Engineer: The target is the putative universal stress protein SH1215 from Styela clava.

Target sequence: MAEYTELENQEEDGGLRIMVCVDGSNHADAAFDFYVGNFHRPENRVIFIHVANLIMPSNIYTGGMGVMIPSGPSQDDVQKERKRVKELKEKYHEKCMQMGVKKHEFVAFMEGDHGLGATIVDAAKKRSVNTIVCGCRGLGAIRRTILGSVSDYVLHHSHVPTLICPKKSRN

Starting binder: MVEIEIRREGGREIEFIRWYEDDKGPVLIFGPQITDLSEEERRSAERMKRYVLEFFERVRERRRR

A model of the two together, with the target as the first chain:
């Protein structure tokens, strides 16, 4: 019987809700692989979170200089991000199927006013996440922001453990 | 190399568990701040912490041999 129904979900009182931050980078891939290879249990649920960073006029209106010059991100920019999100969702669904991670879901957010780390912590709270998993780099791939700052924010503001997973070991 | 560090910060204990392989650094693991947690949050965090500690114990055993 191929039910992935409420019956399987009824076992989750033993399962953890694991949030995996993904951005399309090899670092995010490595973090997910590391989690699955070392810590995952069949009863856990993986919640993939993608935080998009479209630079919108509203995000810079605080300075006033962006003054509706663009009426928002261009239609091309929005469609490009939507396509990227769809590709990420499909990619991680396939990875889950290949690795036997039956309980998974994917959500996407726009980065909030307080930055990437705050967006991640807020999303984790709203979804009752038990653990946050992210890579040591690559988090926020559109930005050249390196590890540490986002991980540091999450470590200090999260109520849940955070796994900062290494990049894939060199061979 | 596995390093375990417990740091007190603002009245909280934060565990940093590091596995150092190269310049890119290892996994950083911290337990939840033991204060301020609901019972459910604490239980969940301790379960994940246990999984991580078991992983590091396996790494340590491998290095002892």
């Amino acid at each position: 019987m191929a039910e992935y129904t409420e019956l399987e979900n009824q076992e989750e009182d033993g399962g953890l809700r694991i949030m995996v931050c993904v951005d399309g980078s090899n670092h995010a891939d490595a973090a997910f692989d590391f989690y699955v290879g070392n810590f995952h249990r069949p009863e856990n649920r993986v919640i993939f979170i993608h935080v998009a960073n479209l630079i919108m006029p509203s995000n810079i209106y605080t300075g006033g200089m962006g003054v509706m010059i663009p009426s928002g991100p261009s239609q091309d920019d929005v469609q490009k991000e939507r396509k990227r999100v769809k590709e990420l969702k499909e990619k991680y669904h396939e990875k889950c199927m290949q690795m036997g991670v039956k309980k998974h879901e994917f959500v996407a957010f726009m980065e909030g006013d307080h930055g990437l780390g705050a967006t991640i912590v807020d999303a984790a709270k709203k979804r009752s996440v038990n653990t946050i998993v992210c890579g040591c780099r690559g988090l926020g791939a559109i930005r050249r922001t390196i590890l540490g700052s986002v991980s540091d924010y999450v470590l200090h503001h999260s109520h849940v453990p955070t796994l900062i997973c290494p990049k894939k070991s060199r061979n | 190399m596995v390093e375990i560090e417990i740091r007190r910060e603002g009245g909280r204990e934060i565990e940093f568990i590091r596995w150092y392989e190269d310049d890119k650094g290892p996994v950083l693991i911290f337990g939840p701040q033991i204060t301020d947690l609901s019972e459910e949050e604490r239980r969940s965090a301790e379960r994940m912490k246990r999984y991580v500690l078991e992983f590091f114990e396996r790494v340590r055993e491998r290095r002892r041999r």

All structures and binding effects here are computed predictions, not laboratory measurements.

What happens with P26→K, Q33→L and Y51→D in the binder?

Analyst: Computed binding goes down sharply, with no reliable placement for the binder. P26 and Q33, on its third strand, only graze the target, whereas Y51 on its helix rests against target L16 and R41. Losing that ring may matter, but the three changes can't be separated.

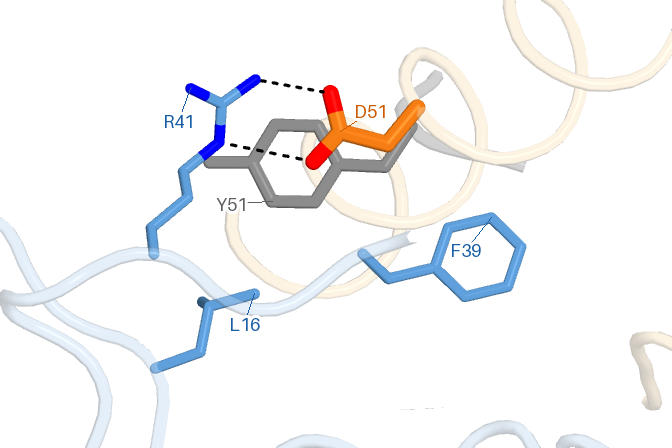
Y51→D near target L16, F39 and R41, with the old side chain gray, the new one orange and target residues blue. Throughout, dashed lines are the polar contacts of just the one model drawn; the text follows the consensus of the predictions, so the two can differ.

Engineer: Back on the starting design, what about R18→Y, W19→Y and S44→V?

Analyst: This is expected to reduce affinity, and the model cannot settle on a complex. On the binder's second strand, R18 has no stable contact, but W19 leans on target F34. In the helix, S44 hydrogen-bonds to target N130. Tyrosine offers a smaller ring than tryptophan, and valine lacks serine's hydroxyl, so either could contribute.

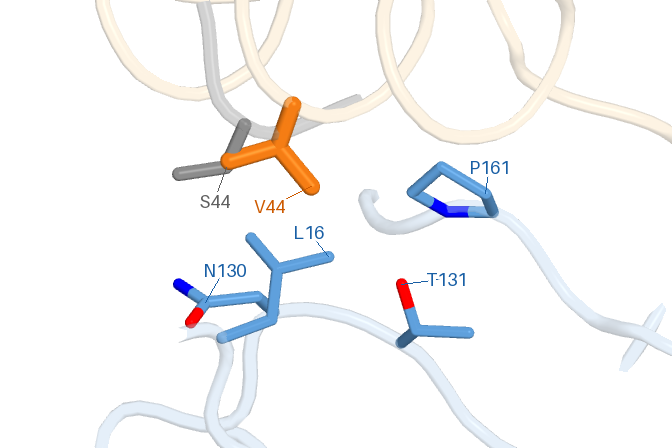
S44→V beside target L16, N130, T131 and P161.

Engineer: And K24→W, P26→M, Y51→I and F55→M?

Analyst: The design is far less likely to bind, by the model, and its position is uncertain. Binder K24 and P26 contribute little contact, but Y51 covers target L16 and R41, and F55 covers target F34, N38 and F39. Removing both helix rings plausibly weakens that patch.

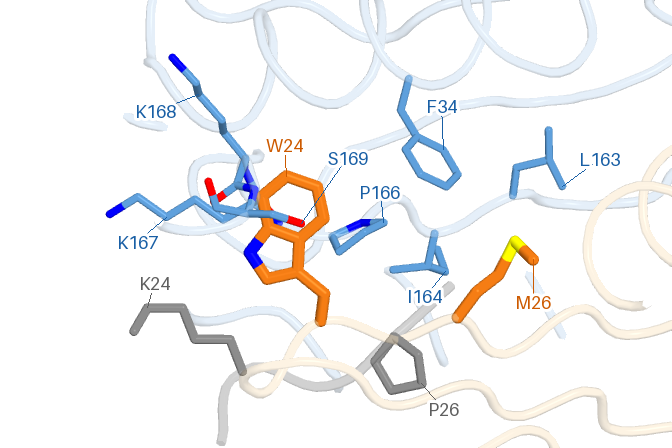
K24→W and P26→M, overlaid on the earlier pose near target I164, P166 and K168.

Engineer: What do F16→Y, P32→R and Q33→L do?

Analyst: They are expected to enhance affinity greatly, so this becomes the template. On the third strand, binder R32 rests on target P161, which proline only brushed, and L33 lies against target H159, where glutamine merely grazed S158. Both can offer nonpolar carbons to those rings. Binder Y16 touches the target only lightly. The binder also shifts, with its R12 hydrogen-bonding to the target H156 backbone and its E41 to H159, so the credit stays with the group.

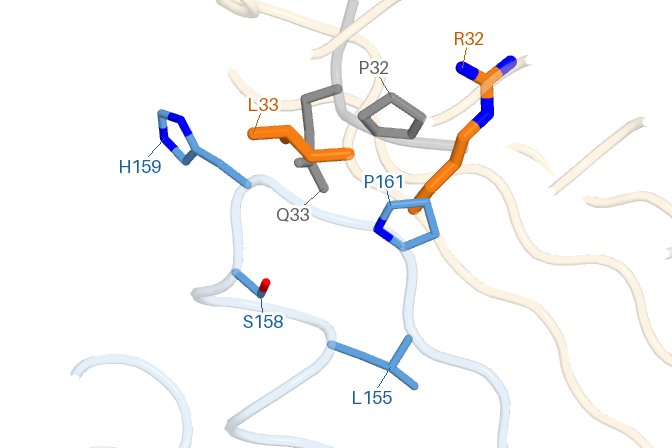
Q33→L and P32→R near target S158, H159 and P161.

Engineer: On that template, how do M48→D and E54→Y fare?

Analyst: Computed binding drops steeply, leaving no trustworthy arrangement. Both sit in the binder's helix, where M48 contacts target F39 and T131, and E54 forms a salt bridge with target R41. Aspartate would bring charge to a largely nonpolar spot, while tyrosine gives up the charge pairing. Either may be costly.

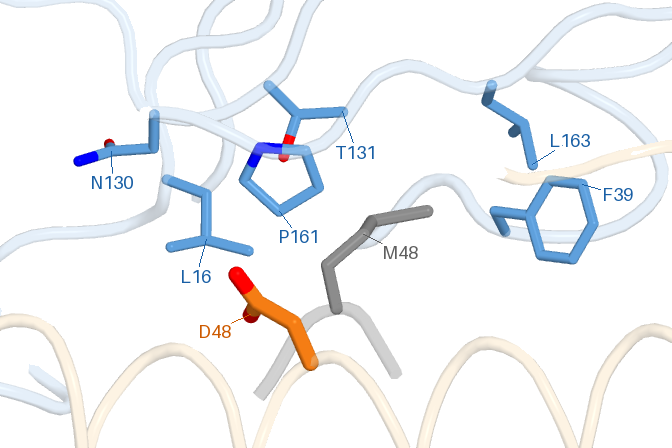
M48→D, overlaid on the earlier pose near target F39, T131 and L163.

Engineer: What about E9→S, K24→E, P26→K and R65→Q?

Analyst: The model makes this more likely to bind, and it is the new template. Binder K26 hydrogen-bonds to the backbone of target K168, where proline had no lasting contact, and binder L28 gains contact with target P166. S9 loses glutamate's hydrogen bond to target H156, while E24 and Q65 hold nothing consistently. Better engagement of the target's tail is a plausible cause, though no change is isolated.

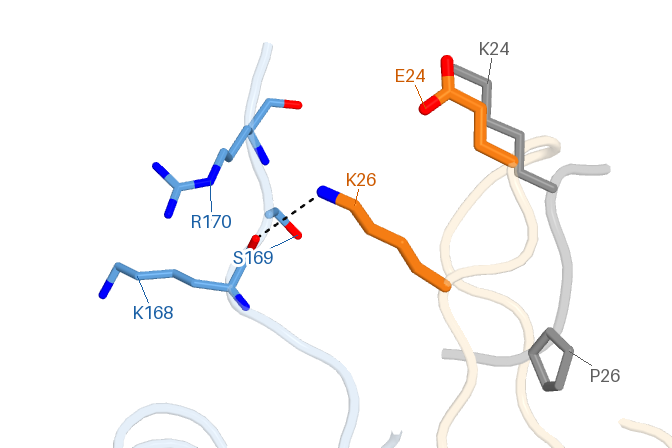
P26→K and K24→E near target K168, S169 and R170, with the old binder overlaid on the new pose.

Engineer: Suppose the binder takes K26→R and E41→R.

Analyst: Computed binding stays about level, so the template stands. Arginine at binder position 26 hydrogen-bonds to the backbone of target K167 as well as K168. At binder position 41, in the helix, it trades the hydrogen bond with target H159 for one to the V129 backbone, while still touching H159. The extra contacts bring no net predicted gain.

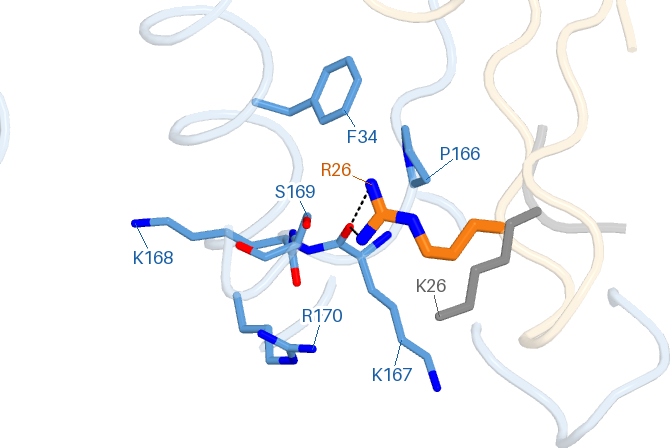
K26→R beside target P166, K167, K168 and S169.

Engineer: And K26→R with E21→K and L28→I?

Analyst: Here the expected affinity is greatly reduced. Binder L28, on the third strand, fits among target F34, F39, L163, C165 and P166, but isoleucine keeps only F34 and P166. Binder R26 bonds to the target K167 backbone, and position 21 stays peripheral. Since the previous design tolerates R26, I suspect isoleucine, whose branch near the backbone may suit this hollow poorly, though the charge reversal at 21 could contribute.

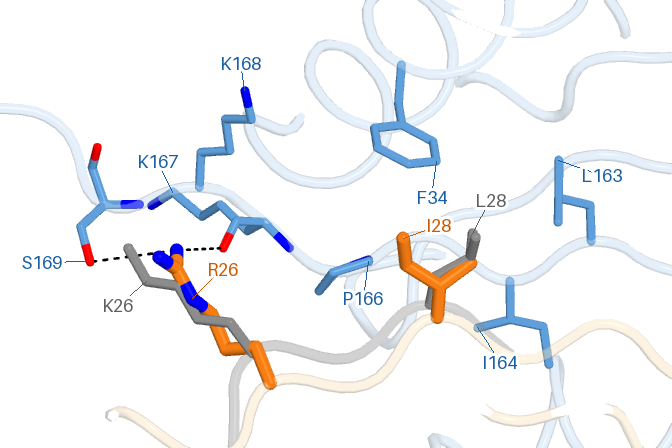
L28→I and K26→R near target F34, L163, P166 and K167.

Engineer: How about K26→Q, L33→K and S44→V?

Analyst: That design is less likely to bind, by the model. Binder Q26 touches target P166 and K168 but lacks lysine's backbone hydrogen bond. K33 hydrogen-bonds to target H159 instead of packing against it, and binder L37 loses that histidine too. V44 stays against target N130. Thinner nonpolar cover on H159 and the missing bond to K168 are both candidate explanations.

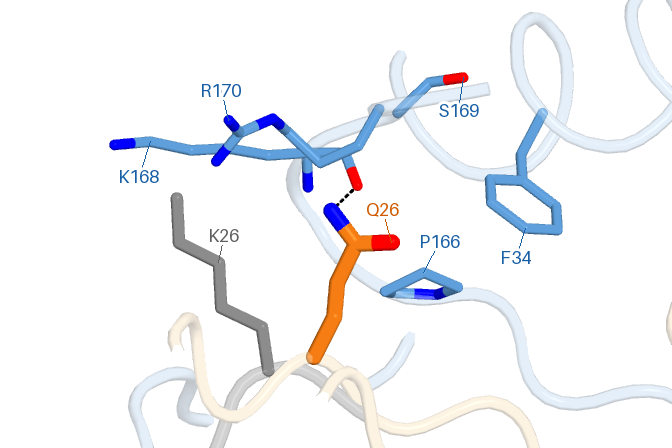
K26→Q beside target P166, K168 and S169.

Engineer: What comes of Y16→F, E41→D, A45→I and E54→V?

Analyst: Computed binding falls a long way, with no dependable complex. In the template, binder Y16 lies on target L155, E41 bonds to target H159, A45 sits against target P161, and E54 pairs with target R41. Aspartate may be too short, isoleucine too bulky, and valine cannot form the salt bridge. Their shares are unresolved.

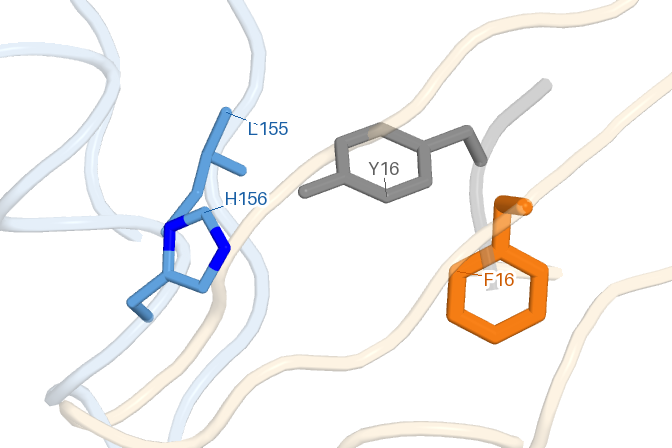
Y16→F, overlaid on the earlier pose near target L155 and H156.

Engineer: And just R32→Q with S44→A?

Analyst: The pair is expected to reduce affinity. Binder Q32 only skims target P161, where arginine rests firmly, and A44 keeps serine's contact with target N130. Binder L37 leaves target H159, although other contacts appear, including binder I29 with target L155. A looser fit around H159 and P161 is possible, but the contacts give no clear explanation.

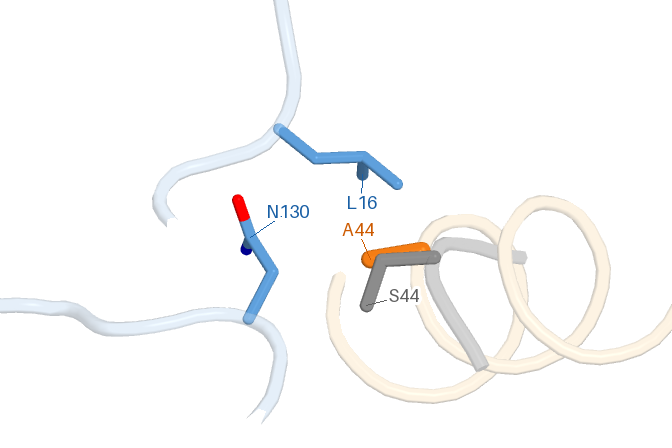
S44→A near target L16 and N130.

Engineer: What about R12→S, E21→Q, F30→L and R58→Y?

Analyst: Binding becomes much less likely in the model, which finds no convincing fit. Binder R12 and R58 hydrogen-bond to the target backbone at H156 and N38, and F30 covers target P161 and L163, while E21 is marginal. The replacements probably cannot reproduce the arginines' reach or the ring's breadth.

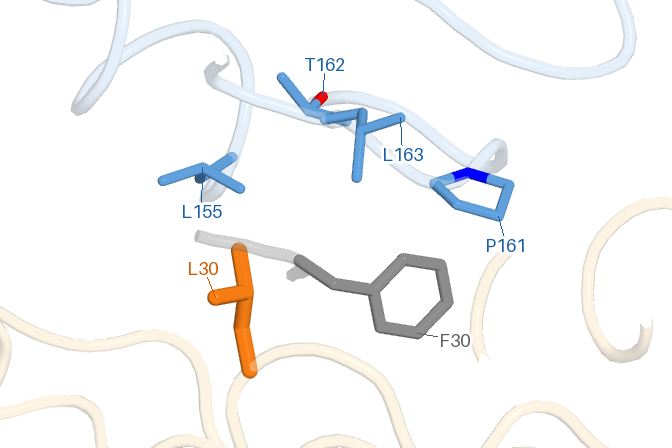
F30→L, overlaid on the earlier pose near target P161, T162 and L163.

Engineer: What do E15→I and R18→Y give?

Analyst: Computed binding goes up, and both carry into the template. On the second strand, binder Y18 settles against target L139 and R143 and hydrogen-bonds to the R143 backbone, where arginine had no stable partner. Position 15 stays out of contact. Binder R12 gains contacts along target H156 to S158, while binder I14 and L28 each lose one. Tyrosine's ring and hydroxyl seem suited to this loop, although it also appeared in a poorer design, alongside W19→Y and S44→V.

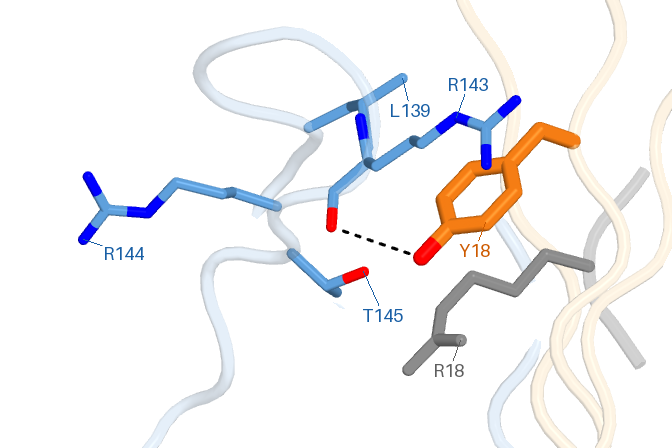
R18→Y near target L139, R143 and T145, with the old binder overlaid on the new pose.

Engineer: How do G25→P, S44→V, Y51→D and R60→L compare with that?

Analyst: Expected affinity is essentially unchanged, and the template stays. Binder P25 presses on target L139, which glycine only grazed, V44 moves from target N130 to L16, and position 60 makes no contact. Binder D51 still touches target F39 and replaces tyrosine's hydrogen bond to target R41 with a salt bridge. However, binder R47 now lies near that same positive charge, so gains and losses may cancel.

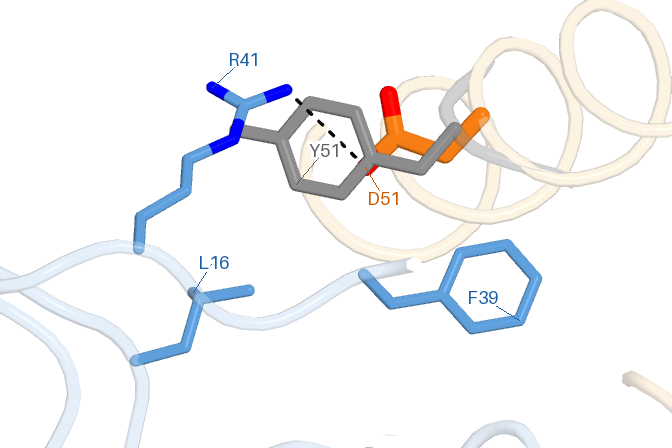
Y51→D beside target L16, F39 and R41.

Engineer: And L28→R, R32→Q and F55→M?

Analyst: Computed binding goes down heavily. Binder R28 touches target F34 and P166 but loses leucine's contacts with F39, L163 and C165. Q32 and M55 keep their predecessors' partners, while binder Y18, W19 and E24 each lose a contact. A long, charged side chain probably fits the nonpolar hollow badly, echoing the loss seen with isoleucine there, though neither appears alone.

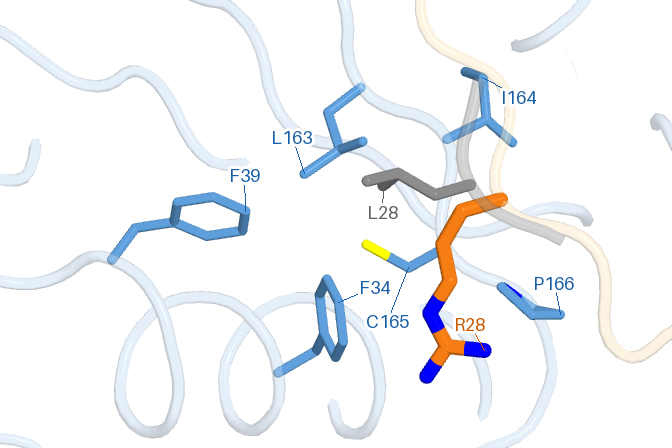
L28→R among target F34, F39, L163, C165 and P166.

Engineer: What about G25→P, S44→V and Y51→D, leaving R60 alone?

Analyst: It is about as likely to bind as the template, by the model, and is not adopted. Binder P25 again meets target L139, V44 meets target L16, and D51 pairs with target R41. So R60→L seems to matter little. The ring at binder position 51 is also dispensable in this setting, despite the early losses in designs without it.

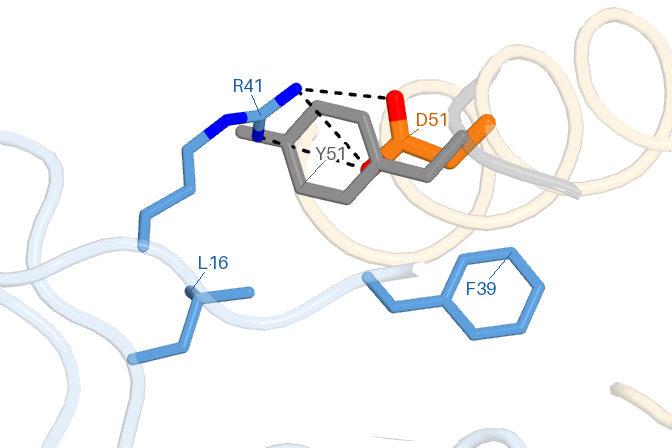
Y51→D near target L16, F39 and R41.

Engineer: What happens with I29→M and F55→H?

Analyst: A large reduction in affinity is expected. Binder I29 lies against target T145, L155 and I164 and shares a backbone hydrogen bond with I164, whereas methionine keeps no stable contact. Binder H55 hydrogen-bonds to target N38 but loses phenylalanine's contacts with F34 and F39. Isoleucine favors strand geometry and histidine is more polar than phenylalanine, so both strand pairing and helix packing may suffer.

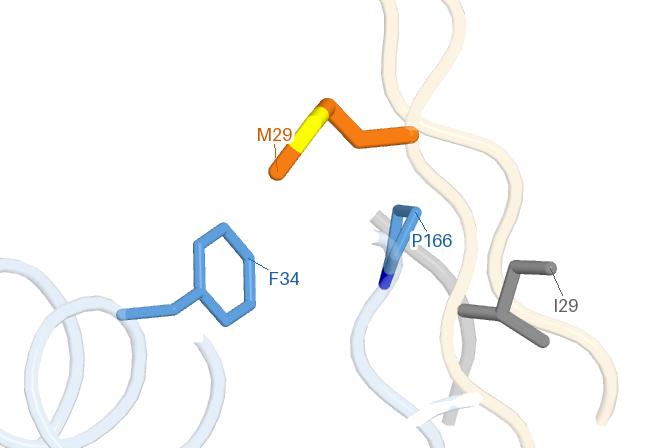
I29→M near target F34 and P166, with the old binder overlaid on the new pose.

Engineer: Which design is best overall, and what does this target want?

Analyst: The best is the template that gained E15→I and R18→Y. By the model, it is far more likely to bind than the start, with a confidently predicted interface.

Final binder: MVEIEIRRSGGREIIYIYWYEDDEGKVLIFGRLITDLSEEERRSAERMKRYVLEFFERVRERRRQ

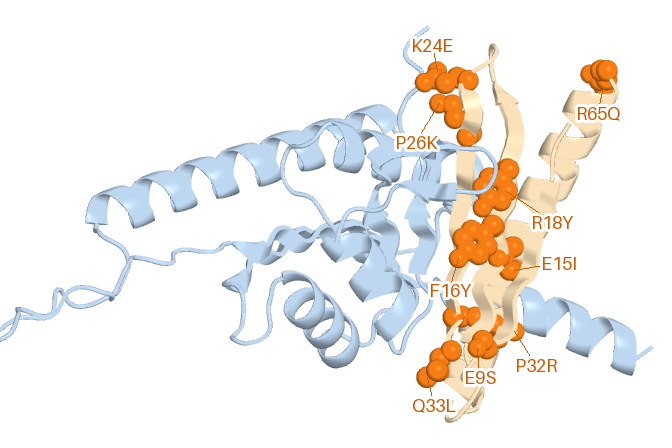
The final complex, with the target pale blue, the binder pale orange and side chains that differ from the start as orange spheres.

Analyst: The predictions favor a binder strand paired with the target's, through backbone bonds from binder I29 and G31 to target I164 and T162. Nonpolar side chains surround that pairing: binder L28 in the hollow by target F34, F39 and L163, I29 against target L155, and F30 over target P161. Binder W19 and F55 add rings against target F34.

At the edges, they favor binder Y18 on target L139 and R143, R32 and L33 on target P161 and H159, and long hydrogen-bond donors at binder positions 12, 26 and 58 that reach the target backbone. Binder position 51 can accept tyrosine or aspartate beside target R41.

Since every change comes in a group, the cautions are inferences. The predictions argue against charge at binder positions 28 and 48, reshaping L28 or I29, and giving up the rings of F30 and F55.